# A nanobody against ribosome-binding factor A

The target is ribosome-binding factor A from Cellvibrionales, and the binder is a 112-residue nanobody.

Target sequence: MPREFYRCDRVADAIQRELSVLINDSLRDPRVGMVSVTEVRVSRDLSNSKVFVSFISSNTKDQANIAISALNGATGYLRKLMAANMNLRVMPKITFIHDNSVAESQAMSELIDRAIATDSRYVSSEEP

Starting nanobody: EVQLVESGGGLVQAGGSLRLSCVASGITLGDHYMAWYRQPPGNERDWVATIADDYTDYADSVKGRFTVSRDNAKNTLYLQMNSLEPEDTATYYCWDNEYDIWGQGTLVTVSS

Co-folded model of the target and the binder:
Amino acid sequence: MPREFYRCDRVADAIQRELSVLINDSLRDPRVGMVSVTEVRVSRDLSNSKVFVSFISSNTKDQANIAISALNGATGYLRKLMAANMNLRVMPKITFIHDNSVAESQAMSELIDRAIATDSRYVSSEEP
Amino acid sequence: EVQLVESGGGLVQAGGSLRLSCVASGITLGDHYMAWYRQPPGNERDWVATIADDYTDYADSVKGRFTVSRDNAKNTLYLQMNSLEPEDTATYYCWDNEYDIWGQGTLVTVSS
């Protein structure tokens, strides 16, 4: 049976749908670049949120660390912006967490693709 | 039109103080997300300080020495720079997030 996770899950879904658009449209800080919100977790009492982000243009840990620091420095601004734009009755406090799992998943997929391509070249003798 | 104009730069000896001003015209700053950046000679533009509503944040290299503030009656952003070091020599720029505009910069030279 669902319990209280319906409400916190709905708030998390709303944040996830809207926040990356709001950041990318409304926070033009050169340190941040393009941001993707990959996951949002909201506490059961709706007071706190963890917002997991990946950085589309950041390729190094140093760039990502700078961007995440800038985002966490901007939480007061972003919280006000979300309250004004997302029609949420209660706006949780925000903590941004770097999510490098997308980059790790992409790196693993590329390894698998290369392994498949290598096997195909070795085994296949057909022309397309 | 919408403009930011920095002033207050100049030559100062190490240990000295300067206050930079960034006057906005064509917009009301209010609680805009704004920042100070600086560009040392021959280097890239570095972040210095950010202000939004009641929040401020500082680069580690200036923390405790620099203070960013805003006077909405004068539509002006300030950077108070104390205990200046030669490494603080740079052109200082203010930036407004909502309009994505930069001022032309004001040169600060800190001599030993």
């Amino acid at each position: 049976m669902p319990r209280e996770f319906y409400r916190c899950d709905r708030v998390a879904d709303a944040i996830q749908r809207e926040l990356s658009v709001l950041i990318n449209d409304s926070l033009r800080d050169p340190r941040v670049g393009m941001v993707s919100v990959t996951e949002v977790r909201v506490s059961r009492d709706l007071s706190n949120s963890k917002v997991f982000v990946s950085f589309i243009s950041s390729n190094t840990k140093d760039q990502a660390n700078i961007a995440i620091s800038a985002l966490n420095g901007a939480t007061g601004y972003l919280r006000k912006l979300m309250a004004a734009n997302m029609n949420l009755r209660v706006m949780p406090k925000i903590t941004f967490i770097h999510d490098n799992s997308v980059a790790e998943s992409q790196a693993m997929s590329e390894l698998i693709d290369r392994a498949i391509a290598t096997d195909s070249r070795y085994v296949s003798s057909e022309e397309p | 039109e919408v403009q930011l104009v920095e002033s207050g730069g100049g030559l100062v000896q190490a240990g000295g103080s300067l206050r930079l001003s960034c006057v906005a015209s064509g917009i009301t700053l209010g609680d805009h997300y704004m920042a100070w950046y600086r560009q040392p000679p021959g280097n890239e533009r570095d972040w210095v300080a950010t202000i939004a509503d009641d929040y401020t944040d500082y680069a580690d290299s200036v923390k405790g020495r620099f203070t960013v503030s805003r006077d909405n009656a004068k539509n002006t952003l300030y950077l108070q720079m104390n205990s200046l070091e030669p490494e603080d020599t740079a052109t200082y720029y203010c930036w407004d997030n909502e309009y994505d505009i930069w001022g032309q910069g004001t040169l600060v030279t800190v001599s030993s």

Residues are numbered sequentially along each chain, without an antibody numbering scheme. All structures and binding effects described here are computed, not measured.

The starting design sits across a target loop, L27 to R31, and the helical surface beside it. Binder Y33 lies against target L27, D29, A74 and Y77, and both it and binder Y37 hydrogen-bond to D29. CDR3 meets the loop through W95, N97, E98 and D100, while framework W47 and W102 touch target R31 and P30, respectively. Along the helix, binder Y55 rests on target G76, and binder D31 and D53 form salt bridges with target K80.

Each candidate carries one mutation and is compared with the parent sequence, the best design up to that point.

## D53S in CDR2

According to the model, D53S probably does not alter affinity for the target. The aspartate forms a salt bridge with target K80, whereas the neutral serine only grazes that lysine. The bridge appears dispensable, perhaps because binder D31 also pairs with K80. The parent sequence is unchanged.

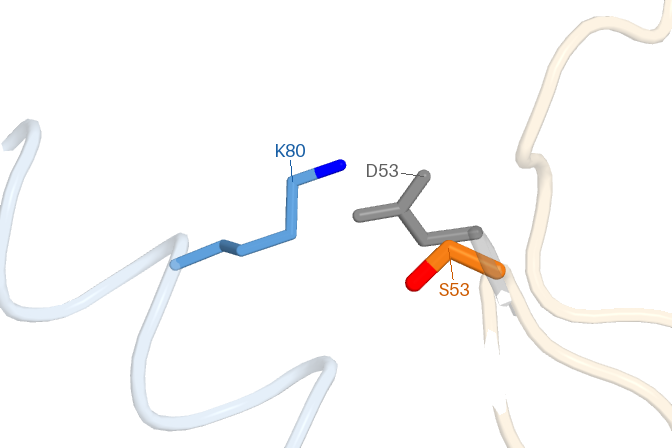
D53S beside target K80, with the old side chain in gray, the new one in orange and the target in blue. Only one of the repeated predictions is pictured each time, with dashes for its possible hydrogen bonds; a bond that most other predictions lack is treated as absent in the text.

## D53Q in CDR2

The D53Q candidate is predicted to bind about as well as the parent sequence. Glutamine gives up the K80 salt bridge and makes no lasting contact with the target. Exposed ion pairs often contribute little because water competes for both charges, which could explain both results here. D53 stays.

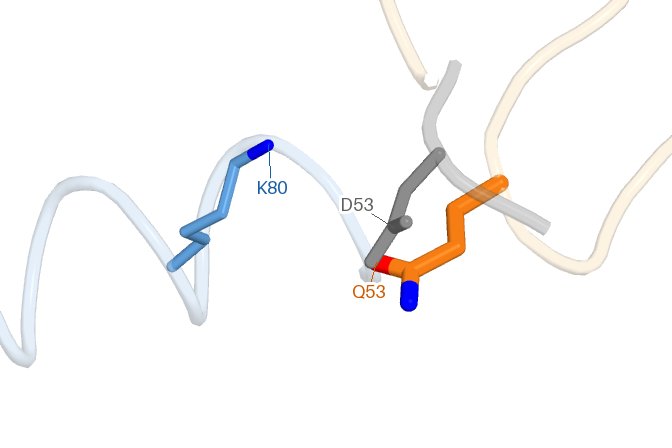
D53Q and target K80.

## Y33F in CDR1

Introduced into the parent sequence, Y33F greatly loosens predicted binding. Phenylalanine keeps the ring that lies against target L27, D29, A74 and Y77 but lacks the hydroxyl that bonds to D29. The model cannot place this candidate reliably, so the missing hydrogen bond is a plausible contributor rather than a demonstrated cause. Y33 stays.

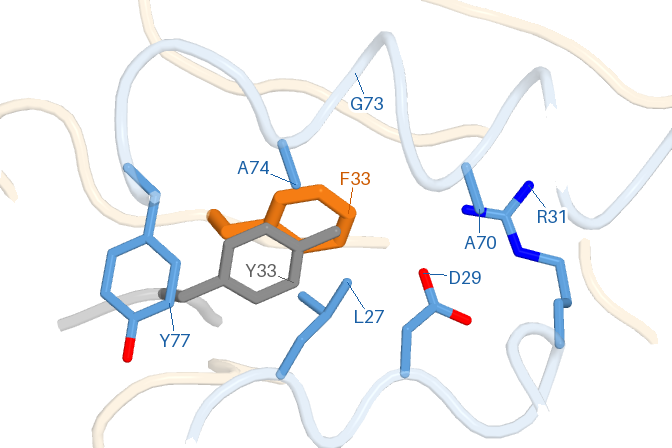
Y33F among target L27, D29, A74, Y77 and their neighbors.

## D100R in CDR3

D100R is expected to lower affinity sharply. The aspartate rests against target R28, and the candidate has no dependable bound arrangement. Although the original contact is not a salt bridge, a negative charge may suit the neighborhood of R28, where another arginine would be repelled. The mutation is dropped.

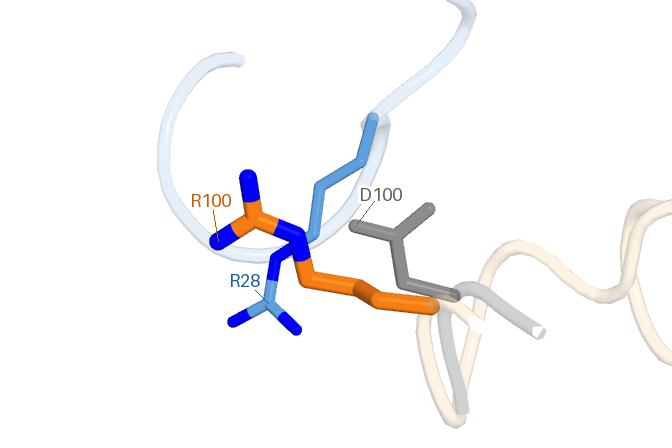
D100R and target R28.

## D57S in CDR2

Built from the parent sequence, the D57S candidate is neither clearly stronger nor weaker in predicted binding. Aspartate and serine both just brush target G73, suggesting that this peripheral position has little need of a charge. D57 is retained.

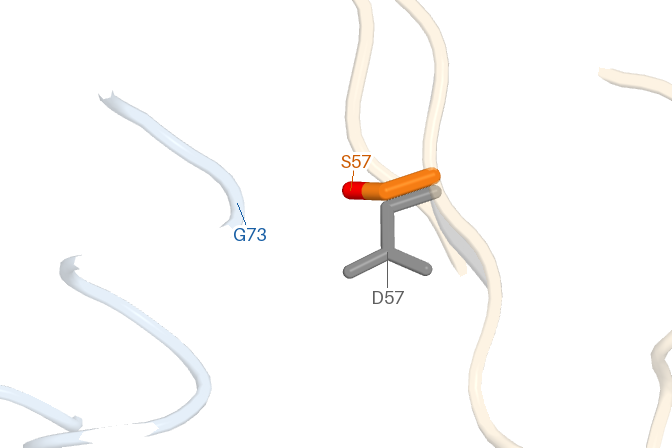
D57S and target G73.

## Y55R in CDR2

The Y55R mutation tightens modelled binding. Where tyrosine lies on target G76, arginine rests on G73 and hydrogen-bonds to the backbone of N72. Glycines leave a helix backbone accessible, and a long, flexible hydrogen-bond donor probably exploits that opening better than a rigid ring. This candidate becomes the parent sequence.

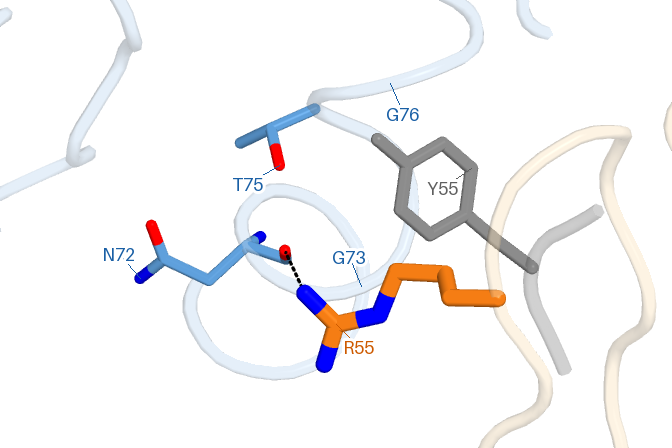
Y55R beside target N72, G73, T75 and G76.

## N97Y in CDR3

In the model, N97Y greatly lowers affinity. The asparagine hydrogen-bonds to the backbone of target S26 and R28 and to Y77, and it touches L27. Its own backbone also bonds to R28. The tyrosine candidate cannot be positioned with confidence, and a large ring seems a poor substitute for a compact amide in so closely coordinated a site. N97 stays.

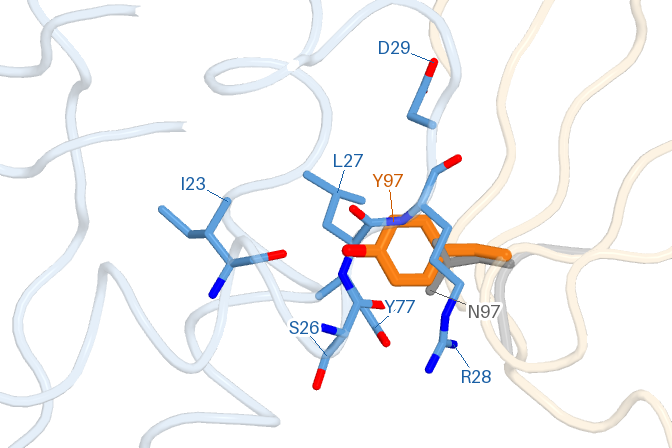
N97Y, laid onto the parent's pose, among target S26, L27, R28, Y77 and their neighbors.

## N97H in CDR3

The N97H candidate is predicted to be a much weaker binder than its parent. Histidine can donate and accept hydrogen bonds, yet no reliable complex emerges to show it replacing those to target S26, R28 and Y77. The site may need the particular geometry of asparagine as well as its polarity. The mutation is discarded.

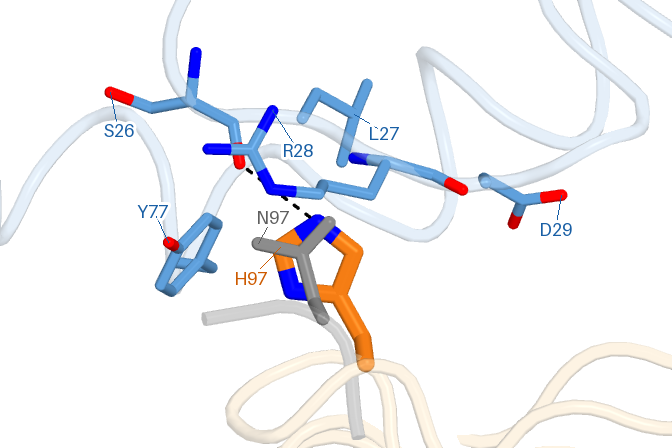
N97H beside target S26 through D29 and Y77.

## D100I in CDR3

Placed in the parent sequence, D100I severely weakens computed binding. Isoleucine still lies against target R28, but the backbone of binder N97 loses its hydrogen bond to that residue, while binder E98 gains one to target Y77. Contact with R28 alone thus seems insufficient. Both replacements at position 100 remove the acid, which may complement R28 or help shape CDR3. D100 stays.

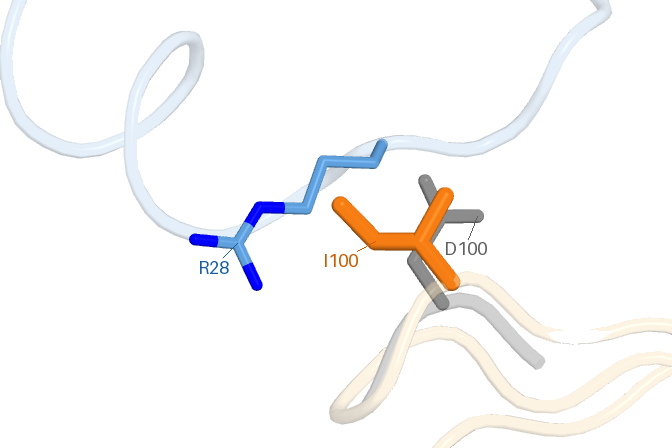
D100I and target R28.

## T50Q in CDR2

The model indicates that T50Q reduces affinity greatly. Threonine hydrogen-bonds to target R31 in the parent sequence, glutamine does likewise, and binder N97 even gains a contact with target R28. These contacts do not explain the result, though the longer side chain may be harder to accommodate. T50 is kept.

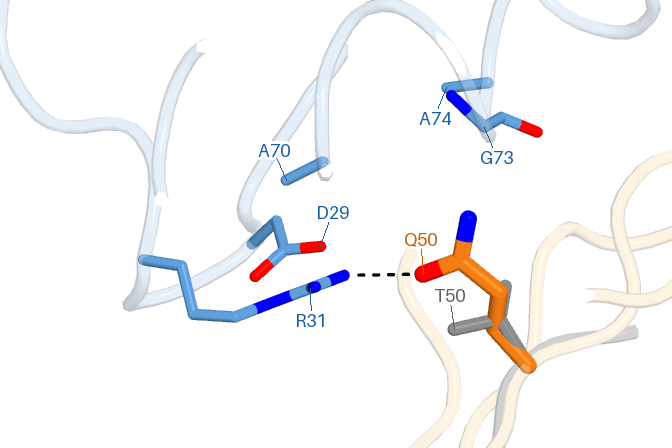
T50Q near target D29, R31, A70, G73 and A74.

## E98Q in CDR3

Compared with the parent sequence, the E98Q candidate is the stronger predicted binder. Position 98 keeps its backbone hydrogen bond to target R28, and glutamine adds packing against target Y77. The two side chains are nearly the same size, so the likely advantage is that a neutral amide sheds water and settles against an aromatic ring more readily than a carboxylate. The new parent sequence carries Y55R and E98Q.

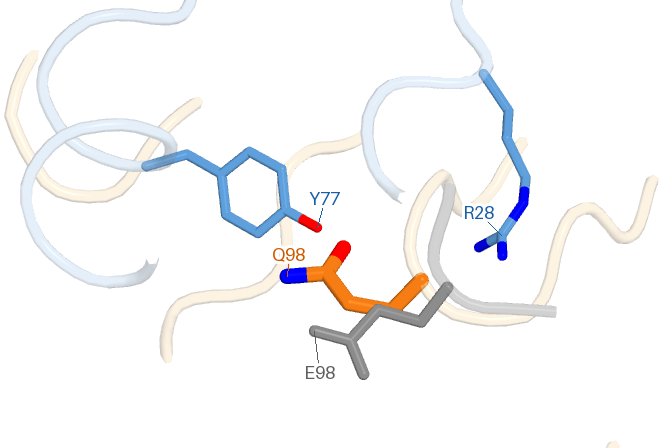
E98Q with target R28 and Y77.

## Y33L in CDR1

The Y33L mutation loosens predicted binding. Leucine still touches target A74 and Y77 but loses tyrosine's contacts with L27 and D29, including the hydrogen bond. It appears to serve the helix while falling short of the loop. It also lacks a hydroxyl, yet costs less than phenylalanine did in an earlier parent, a difference the contacts leave unexplained. Y33 stays.

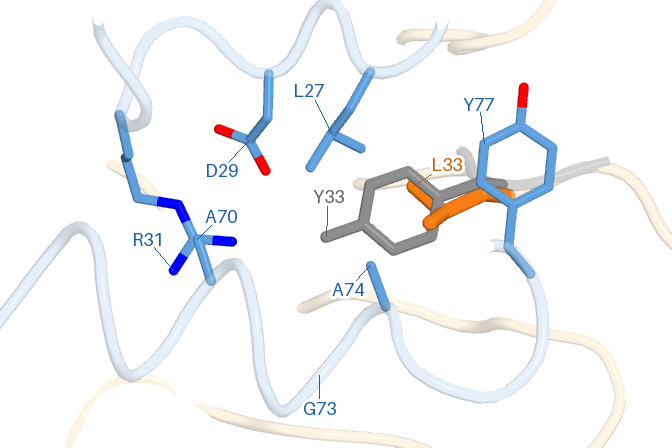
Y33L among target L27, D29, A74, Y77 and their neighbors.

## Y33S in CDR1

By the model's estimate, Y33S lowers affinity steeply. The candidate yields no trustworthy complex. Serine has a hydroxyl but is probably too short to carry it to target D29 or to cover L27, A74 and Y77 as the ring does. The mutation is dropped.

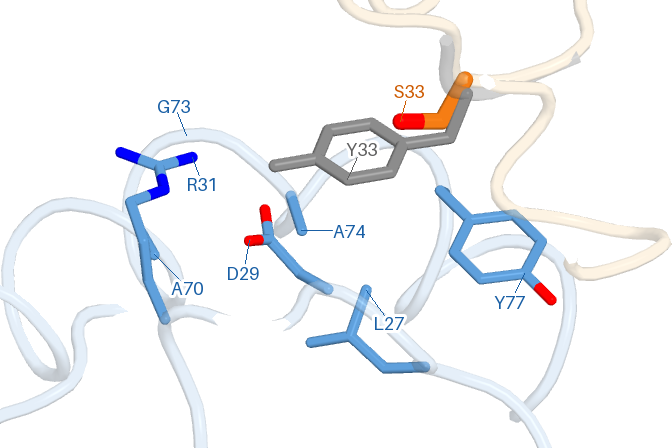
Y33S, laid onto the parent's pose, among target L27, D29, A74, Y77 and their neighbors.

## D57E in CDR2

The D57E candidate is expected to bind more weakly than the parent sequence. Glutamate presses on target G73, which aspartate only skims, and binder R55 loses its own contact with that glycine. Since the small serine was tolerated before R55 arrived, the problem may be length, with glutamate competing for the arginine's place. D57 stays.

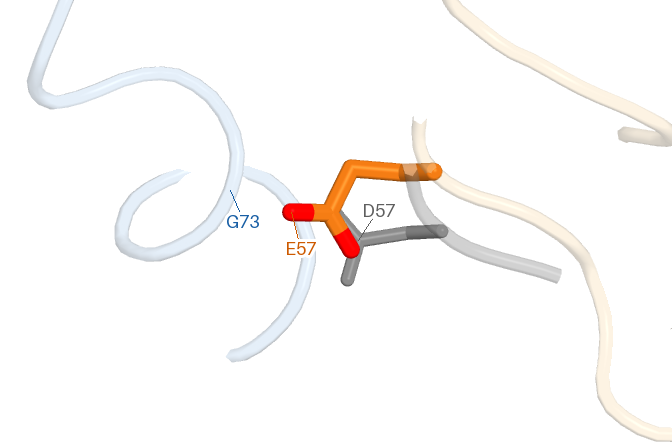
D57E and target G73.

## Y33K in CDR1

Introducing Y33K greatly weakens modelled binding. Lysine could in principle pair with target D29, but the model finds no convincing placement for this candidate. A flexible, charged chain probably cannot replace both tyrosine's hydrogen bond and its broad contact with target L27, A74 and Y77. Y33 is retained.

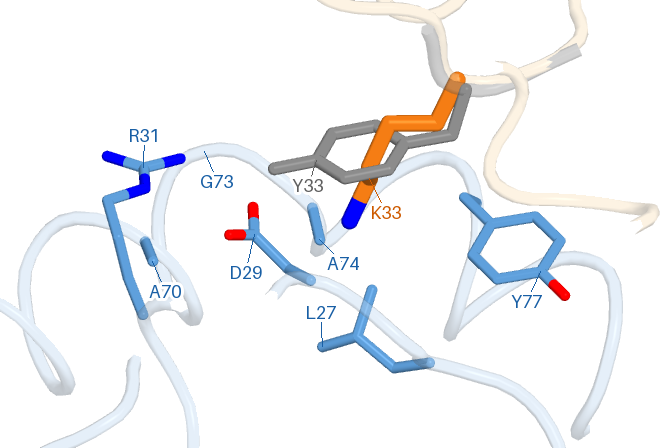
Y33K, laid onto the parent's pose, among target L27, D29, A74, Y77 and their neighbors.

## N97L in CDR3

N97L is predicted to lower affinity sharply, and its bound arrangement is uncertain. Leucine is close to asparagine in size, but its side chain cannot hydrogen-bond to target S26, R28 or Y77. Together with the tyrosine and histidine results, this suggests that the site needs both compactness and polarity. The parent sequence is unchanged.

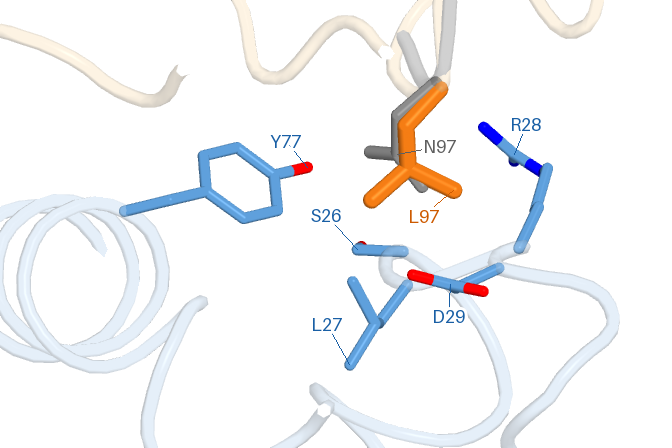
N97L, laid onto the parent's pose, beside target S26 through D29 and Y77.

## The resulting design

The best design carries Y55R and E98Q. It is predicted to bind more strongly than the starting nanobody, and its modelled interface is of moderate confidence.

Final nanobody: EVQLVESGGGLVQAGGSLRLSCVASGITLGDHYMAWYRQPPGNERDWVATIADDRTDYADSVKGRFTVSRDNAKNTLYLQMNSLEPEDTATYYCWDNQYDIWGQGTLVTVSS

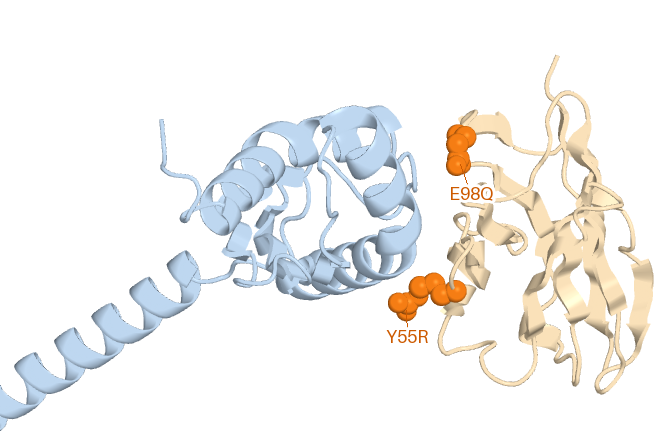
The whole final complex, with the target in pale blue, the binder in pale orange and the side chains of Y55R and E98Q as orange spheres.

## What this target wants from a binder

The predictions favor a binder that grips the L27 to R31 loop and the adjacent helix together. Binder Y33 spans them with a ring and a hydroxyl, and binder N97 offers a compact amide to the loop backbone and target Y77. Aspartate is preferred at position 100, beside target R28, and threonine over glutamine at position 50, beside target R31. Binder D31, Y37, W47, W95 and W102 also form part of the interface, but their importance is untested.

The predicted gains come from the edges of this core: an arginine at position 55 that reaches the helix backbone at target N72, and a neutral amide at position 98 against target Y77. Position 53 tolerates neutral polar residues, and position 57 appears to suit a short side chain.

The model argues against replacing Y33 or N97, even with similar residues, against a basic or hydrophobic residue at position 100, and against lengthening the side chain at position 50 or 57.